# Substitutions in a minibinder against antitoxin epsilon 2

The target was the bacterial antitoxin epsilon 2.

Target sequence: MAVTYEKTFEIEIINELSASVYNRVLNYVLNHELDTKNTRLLEVNLLNQLEVAQEVDLFQQPFEELQAIHEYWRSMNQYSKQILTKEKVA

Starting binder sequence: MSARFRHAAVLILVILLAELSPEGQEYLDRYVDIVETSESEEEKDERMEELQEEMDEALEEVRRRRRQ

Here is the predicted structure of the unmutated complex.
Amino acid sequence: MAVTYEKTFEIEIINELSASVYNRVLNYVLNHELDTKNTRLLEVNLLNQLEVAQEVDLFQQPFEELQAIHEYWRSMNQYSKQILTKEKVA
Amino acid sequence: MSARFRHAAVLILVILLAELSPEGQEYLDRYVDIVETSESEEEKDERMEELQEEMDEALEEVRRRRRQ
Repeated sequence: MAVTYEKTFEIEIINELSASVYNRVLNYVLNHELDTKNTRLLEVNLLNQLEVAQEVDLFQQPFEELQAIHEYWRSMNQYSKQILTKEKVA
Repeated sequence: MSARFRHAAVLILVILLAELSPEGQEYLDRYVDIVETSESEEEKDERMEELQEEMDEALEEVRRRRRQ
């Protein structure tokens, strides 16, 4: 019971963090703020991966893997904020 | 770990590294090659995993230099 509850909590955090990063990155690419010739390919794959992310079976992952995934997206959230928002506050 | 989840993570990391430095453009080029030339989802996932490991190290190196 406690393990199942903790696992569900980690999954919810992972989903929130990844969604935040995903939207931030997608908006950055869609506004043509990334200096690259591959903007269209990135758009297509970002949109596709948004749909795919809802299908990732996080409930089948061991708790330790969920914690590692959580830390990864926490880091990505921090990095994307620092890297993609060049002006503070706005 | 699901290959679909890895793809999303790699894609995001590639975009971040491409913004951080010109060397990051090479990771973007590799991502494009993986997506366009892999013959199976298993091959794509394996190539994504290799790219992810290299980019994670590169990002930590860049972060270390900027923060410390």

Every structure and binding outcome described here was predicted by computation, and none was measured.

## Step 1: Phe5 to Met

In the starting design, the initial reference, Phe5 of the binder's first helix rested against target Val56, Ile69 and Trp73. Its substitution by Met was predicted to stabilize the complex, and this variant became the reference. Met5 kept target Trp73 and reached Ile14 and Leu58, perhaps because a flexible chain fitted this hydrophobic patch better than a rigid ring. Binder Asp56 also gained a hydrogen bond to target Tyr72.

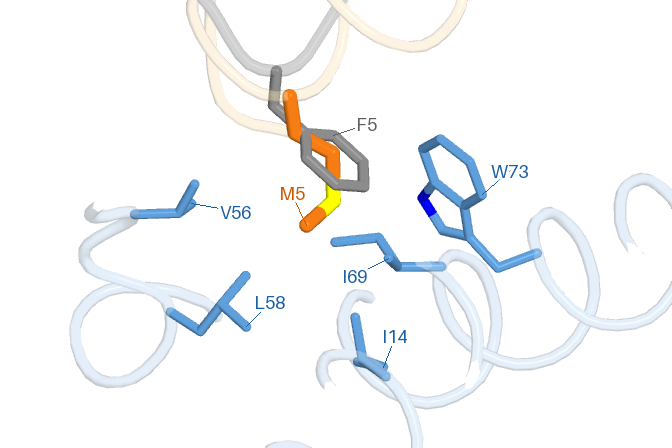
Phe5 to Met, with the old side chain in gray, the new in orange, and target Ile14, Val56, Leu58, Ile69 and Trp73 in blue. In every panel, a dashed line is a polar contact in that particular model; the text follows the consensus of the predictions, so the two can differ.

## Step 2: Arg4 to Lys

Lys replaced Arg4, which only grazed target Gln49 and Val52. Predicted affinity hardly moved, and the reference stood. Lys4 lay against target Val52 and Glu55, but either positive side chain apparently served.

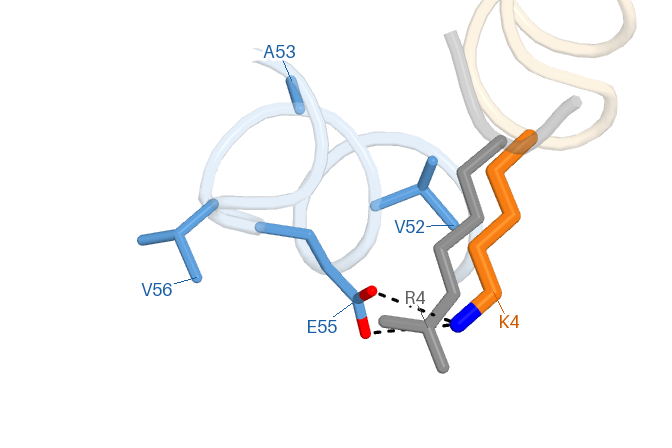
Arg4 to Lys, beside target Val52 and Glu55.

## Step 3: His7 to Gln, Ala9 to Val, Ile12 to Leu

Along the first helix, His7 touched target Gln49, Ala9 met target Tyr72 and Trp73, and Ile12 sat among target Val21, Val25, Trp73 and Met76. With Gln, Val and Leu in their places, the modelled interaction became much weaker, and the variant was dropped. Gln7 had no consistent partner, Val9 kept both aromatic neighbours, and Leu12 lost target Met76. No single substitution could be blamed.

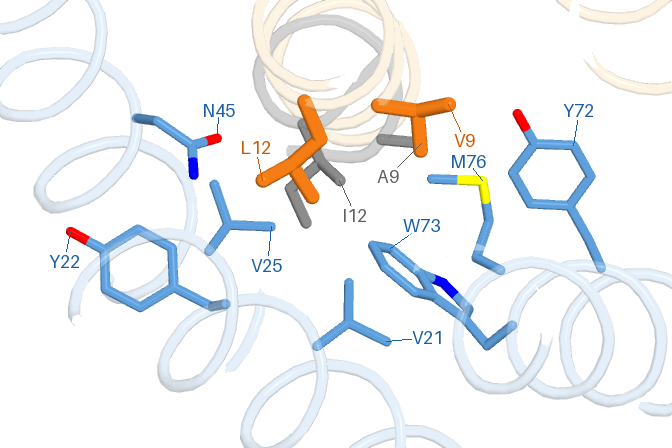
Ile12 to Leu and Ala9 to Val, with target Val21, Val25, Tyr72 and Trp73.

## Step 4: Ile15 to Gln

Ile15, nestled against target Val25, Val29 and Leu42, was changed to Gln. Predicted affinity fell sharply, so Ile stayed. The binder could no longer be placed with confidence, plausibly because these nonpolar neighbours offered a buried amide no hydrogen bonds.

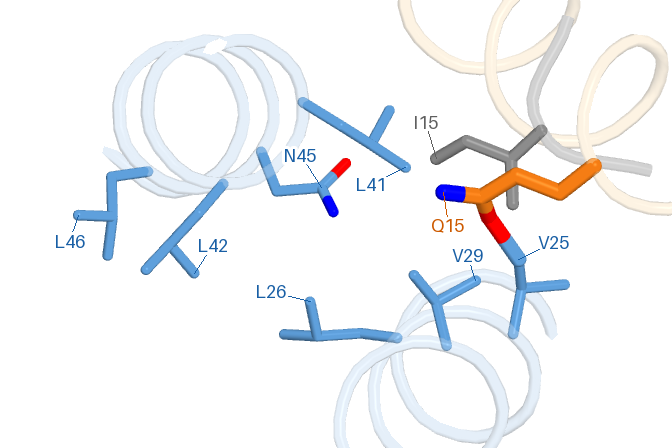
Ile15 to Gln, with target Val25, Val29 and Leu42.

## Step 5: Glu60 to Asp

In the third helix, Glu60 formed a hydrogen bond with target Tyr79. Shortening it to Asp was predicted to be neutral and was not carried forward. Asp60 scarcely reached the tyrosine, suggesting that this bond contributed little by itself.

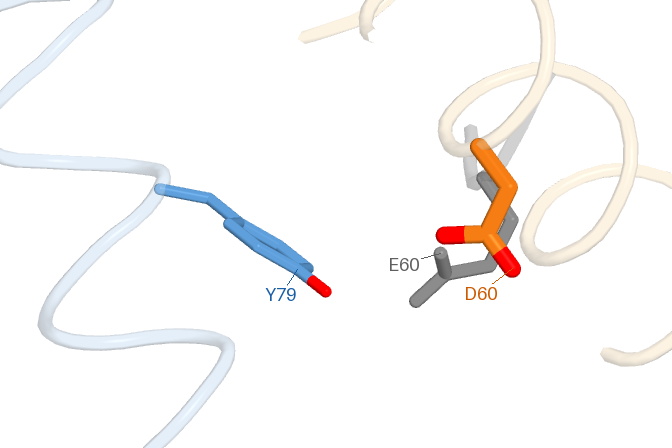
Glu60 to Asp, next to target Tyr79.

## Step 6: Ser2 to Val

Val replaced Ser2, a loop residue without a steady target partner. The modelled interaction was about as strong as before, and the reference remained. Val2 reached target Val56 and Gln61, but contacts from a probably mobile terminus seemed to add little.

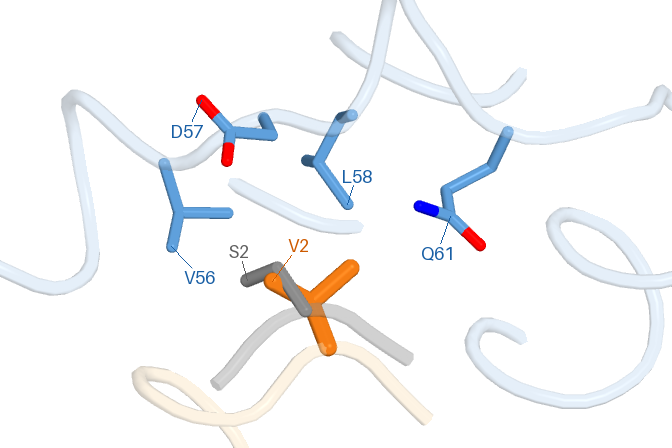
Ser2 to Val, near target Val56 and Gln61.

## Step 7: Ala9 to Phe

Ala9 faced the rings of target Tyr72 and Trp73. Enlarging it to Phe was predicted to destabilize the complex, so Ala was retained. Phe9 found no additional partners, and binder Glu60 lost its hydrogen bond to target Tyr79. The bulk may have shifted the binder, consistent with the result for the Val9 combination in step 3.

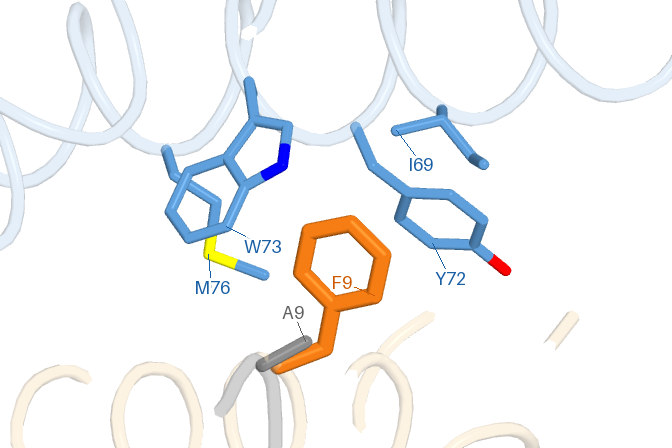
Ala9 to Phe, facing target Tyr72 and Trp73.

## Step 8: Leu11 to Asp

Leu11 of the first helix lay on target Asn45 and Leu46. Asp here was predicted to be strongly deleterious and was discarded. It kept only target Leu46, while binder His7 lost target Gln49. Asp favors helices poorly and holds its charge near the backbone, where the interface may have shielded it from water.

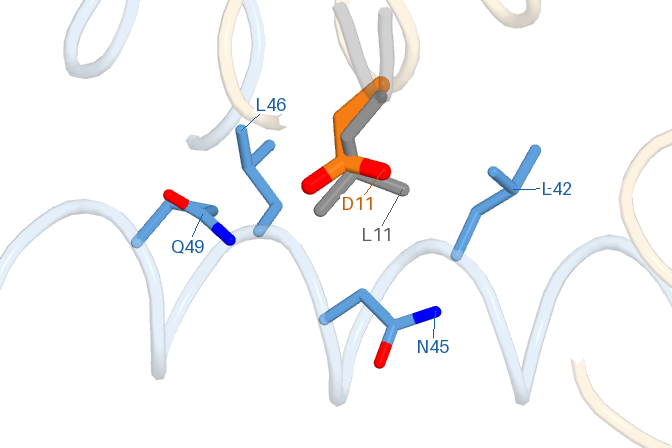
Leu11 to Asp, with target Asn45, Leu46 and Gln49.

## Step 9: Gln52 to Ser

Ser replaced Gln52, a third-helix residue hydrogen-bonded to target Tyr72. Predicted affinity fell, leaving the reference in place. Ser52 was apparently too short to reach, and the bonds from binder Asp56 to target Tyr72 and binder Glu60 to target Tyr79 also disappeared. Gln52 may therefore have helped position this helix.

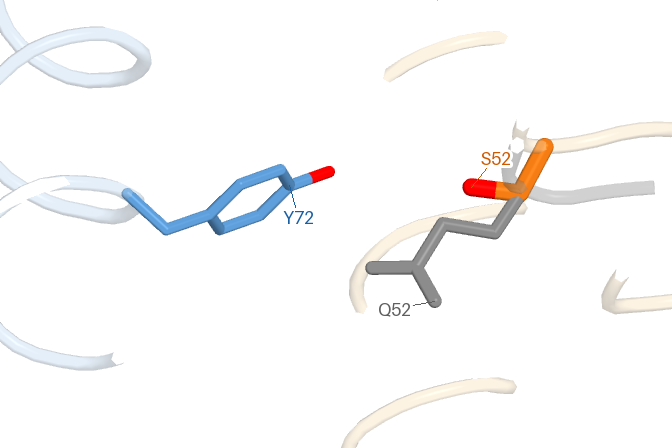
Gln52 to Ser, near target Tyr72.

## Step 10: Ala18 to Val, Leu20 to Ala

Late in the first helix, Ala18 made no lasting contact, while Leu20 touched target Ile83. Changing them to Val and Ala strengthened the modelled interaction, and both substitutions entered the reference. Val18 reached target Leu34, Ala20 still met target Ile83, and binder Gln25 gained a hydrogen bond to target Thr36. Closer engagement of that target loop was a plausible cause, although neither substitution was tested alone.

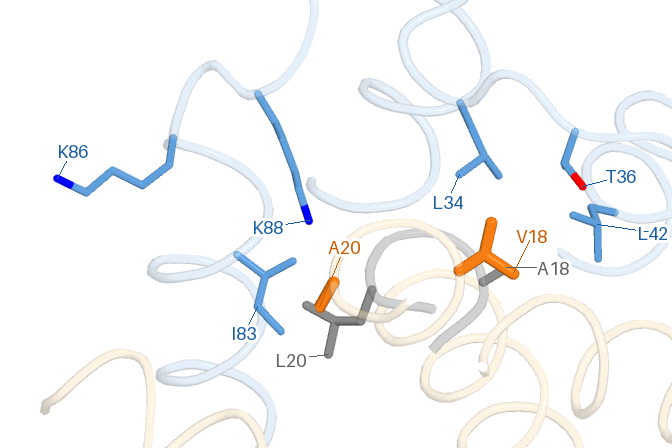
Leu20 to Ala and Ala18 to Val, with target Leu34, Thr36 and Ile83.

## Step 11: Leu11 to Glu, Ile15 to Val, Arg63 to Met

Leu11 contacted target Leu42, Asn45 and Leu46, and Ile15 sat among target Val25, Val29, Leu34, Leu42 and Leu46. In the third helix, Arg63 hydrogen-bonded to target Tyr79. Introducing Glu, Val and Met, respectively, raised predicted affinity, and all three were kept.

Glu11 retained target Asn45 and Leu46, Val15 retained target Val25 and Val29, and Met63 spread across target Tyr79, Gln82 and Ile83. That broader packing may have offset losses elsewhere, but the contributions could not be separated. Unlike Asp in step 8, Glu suits a helix and may have been long enough to carry its charge toward water.

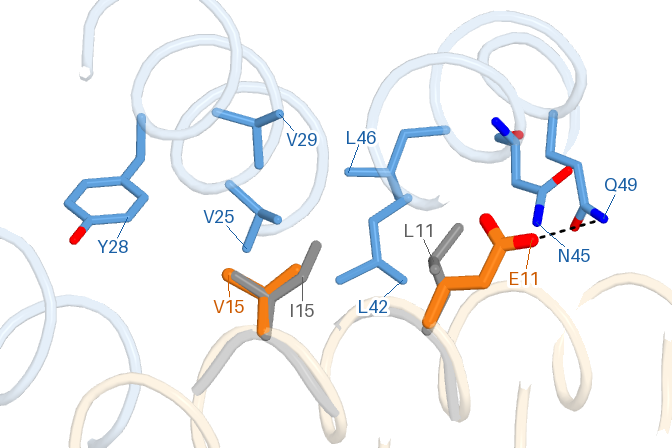
Ile15 to Val and Leu11 to Glu, with target Val25, Val29, Asn45 and Leu46.

## Step 12: Glu11 to Gln, Ile12 to Leu, Leu28 to His

Glu11 touched target Asn45 and Leu46, and Ile12 was surrounded by target Val21, Tyr22, Val25, Trp73 and Met76. Leu28, in the second helix, met target Asn38 and Leu42. Substituting Gln, Leu and His was predicted to be neutral, so the reference held. Gln11 kept only target Leu46, Leu12 contacted target Val25, Leu46 and Trp73, and His28 moved to target Leu41. A new hydrogen bond from binder Ser2 to target Asp57 may have partly compensated for lost packing.

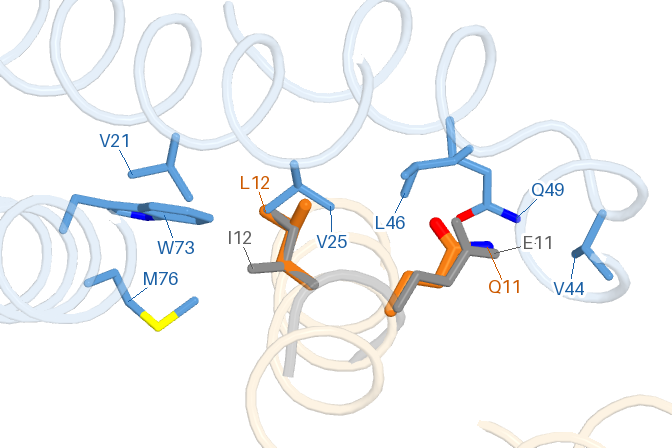
Ile12 to Leu and Glu11 to Gln, with target Val25, Leu46 and Trp73.

## Step 13: Glu11 to Thr, Gln25 to Thr

Thr replaced both Glu11, on target Asn45 and Leu46, and second-helix Gln25, which had no stable contact in this reference. Predicted affinity stayed level, and neither substitution was adopted. Thr11 touched target Leu42 and Leu46 and hydrogen-bonded to Gln49, while Thr25 brushed target Thr36. A short side chain thus seemed acceptable at position 11 when uncharged.

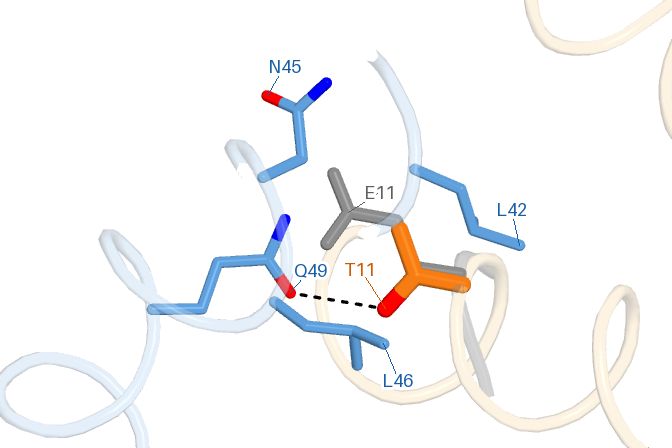
Glu11 to Thr, with target Leu42, Leu46 and Gln49.

## Step 14: Ser2 to Arg, Asp56 to Thr

In this reference, Ser2 hydrogen-bonded to target Glu55, and Asp56 to target Tyr72. Exchanging them for Arg and Thr weakened the modelled interaction, and the pair was set aside. Neither new residue held a contact, and binder Met1 and Ala9 lost target Tyr72. A new salt bridge between binder Arg6 and target Glu65 suggested a shifted pose, which either substitution could have caused.

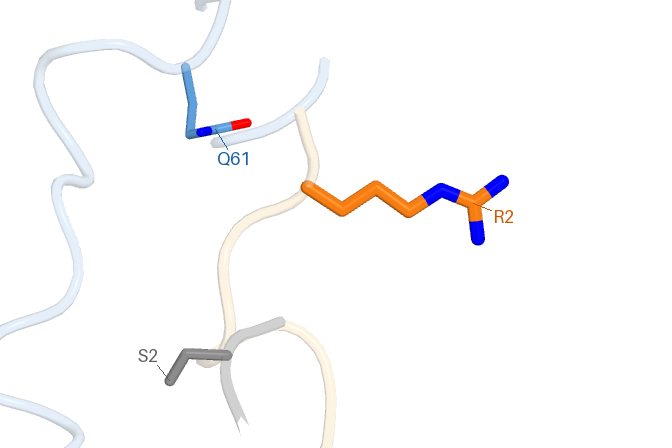
Ser2 to Arg near target Gln61, with the old binder laid onto the new pose.

## Step 15: Ile12 to Leu, Val32 to Leu

Leu replaced both Ile12, in the pocket around target Val25 and Trp73, and second-helix Val32, on target Leu41. The pair was predicted to leave stability essentially unchanged and was not retained. Leu12 preserved all the pocket contacts, and Leu32 added target Asn38. This tolerance pointed toward Gln7 or Val9 as the difficulty in step 3, although the surrounding sequence differed.

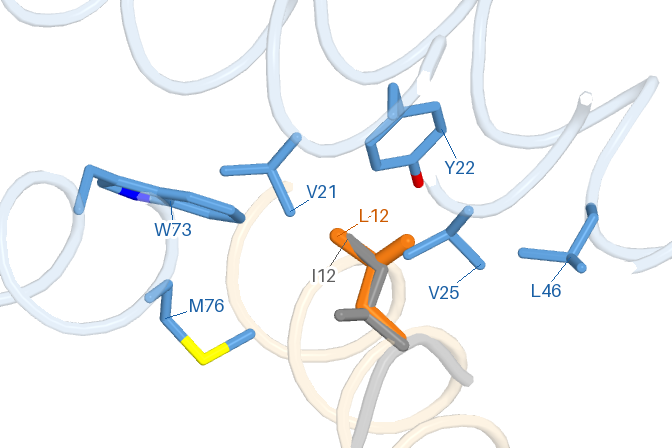
Ile12 to Leu, among target Val21, Tyr22, Val25, Trp73 and Met76.

## Step 16: Leu28 to His

Leu28, against target Asn38 and Leu42, was now changed to His alone. The predicted effect was neutral, and Leu remained. His28 lay against target Thr36 and Asn38, where a partly polar loop could presumably accommodate either residue.

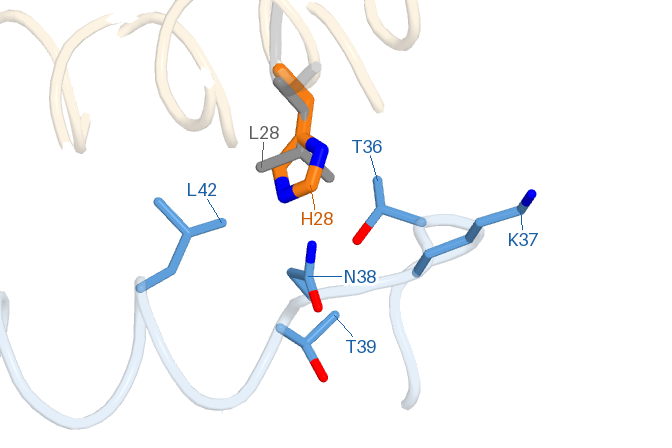
Leu28 to His, beside target Thr36, Asn38 and Leu42.

## Step 17: Leu28 to Ala, Tyr31 to Met, Asp56 to His

Leu28 touched target Asn38 and Leu42, nearby Tyr31 rested on target Leu42 and hydrogen-bonded to Asn45, and Asp56 bonded to target Tyr72. Together, Ala, Met and His were predicted to be deleterious, and the reference was kept. Ala28 and Met31 only skimmed the target, while His56 touched target Tyr72 without a hydrogen bond. Reduced packing, lost hydrogen bonds or both could have been responsible.

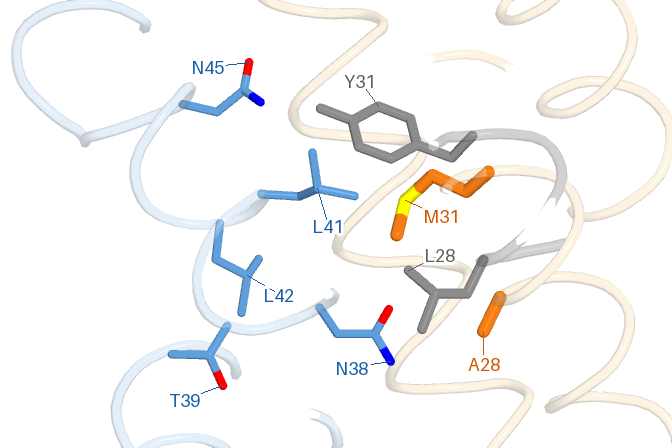
Tyr31 to Met and Leu28 to Ala, with target Asn38, Leu42 and Asn45.

## Step 18: Glu19 to Lys

Glu19 of the first helix hydrogen-bonded to target Tyr28 and touched Leu84. Reversing its charge with Lys was predicted to be beneficial, giving a new reference. Lys19 lacked that bond but lay along target Tyr28, Ile83 and Leu84, a surface that its long aliphatic stem may have suited. Binder Gln25 also gained a hydrogen bond to the backbone of target Lys37.

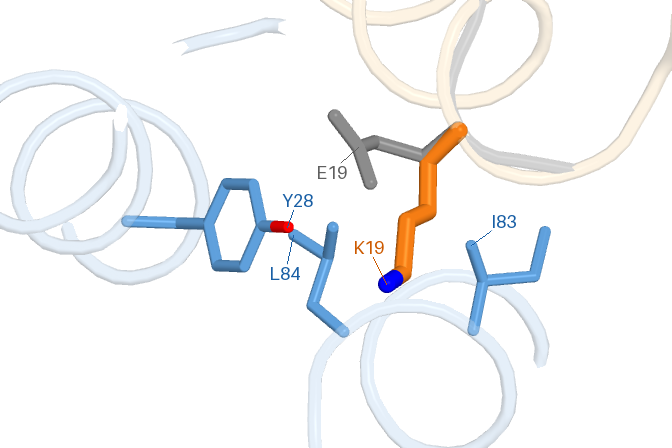
Glu19 to Lys, with target Tyr28, Ile83 and Leu84.

## Step 19: Val32 to Trp

Trp replaced Val32, which now met target Asn38 and Leu41. Predicted affinity fell, so Val stayed. Trp32 contacted target Lys37, Arg40 and Leu41, but binder Val14, Val18 and Gln25 lost contacts with target Leu42, Thr36 and Lys37, respectively. The large ring may have wedged this region away from the binder.

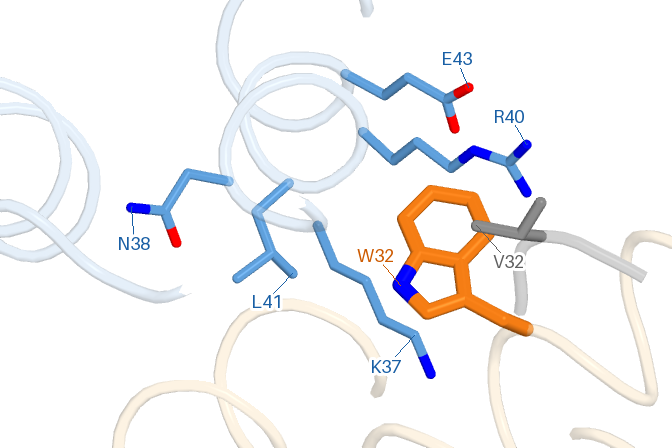
Val32 to Trp, near target Lys37, Arg40 and Leu41.

## The resulting design and the target's preferences

The best design was that of step 18, with a confidently modelled interface and a predicted interaction far stronger than at the start. It carried Phe5 to Met, Leu11 to Glu, Ile15 to Val, Ala18 to Val, Glu19 to Lys, Leu20 to Ala and Arg63 to Met.

Final binder sequence: MSARMRHAAVEILVVLLVKASPEGQEYLDRYVDIVETSESEEEKDERMEELQEEMDEALEEVMRRRRQ

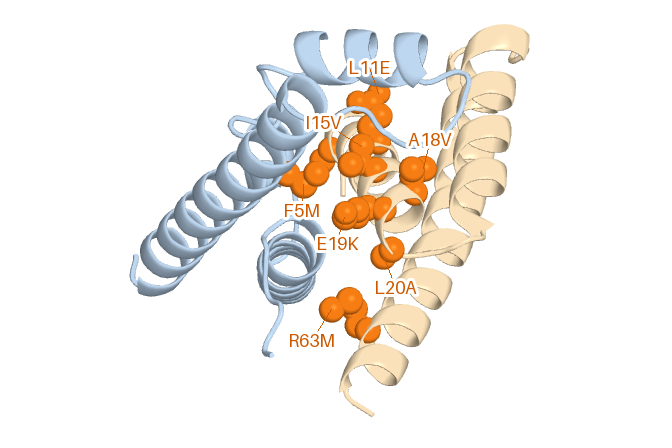
The final complex, with the target in pale blue, the binder in pale orange and the substituted side chains as orange spheres.

The predictions favored a largely hydrophobic face on the binder's first helix: flexible Met5 beside target Trp73, small Ala9 against target Tyr72 and Trp73, Ile or Leu at 12, and Val or Ile at 15 near target Val25. Leu16, never varied, and Lys19 extended this face to target Ile83 and Leu84. Position 11 accepted Leu or, in combinations, Glu, Gln or Thr.

On the other helices, the favored designs kept hydrogen bonds from Gln52 and Asp56 to target Tyr72 and from Tyr31 to target Asn45, although only Gln52 was tested alone. They also had an aliphatic residue at 32 and Met63 on target Tyr79. The predictions disfavored Asp at 11, polar Gln at 15, large aromatics at 9 or 32, and a shortened side chain at 52.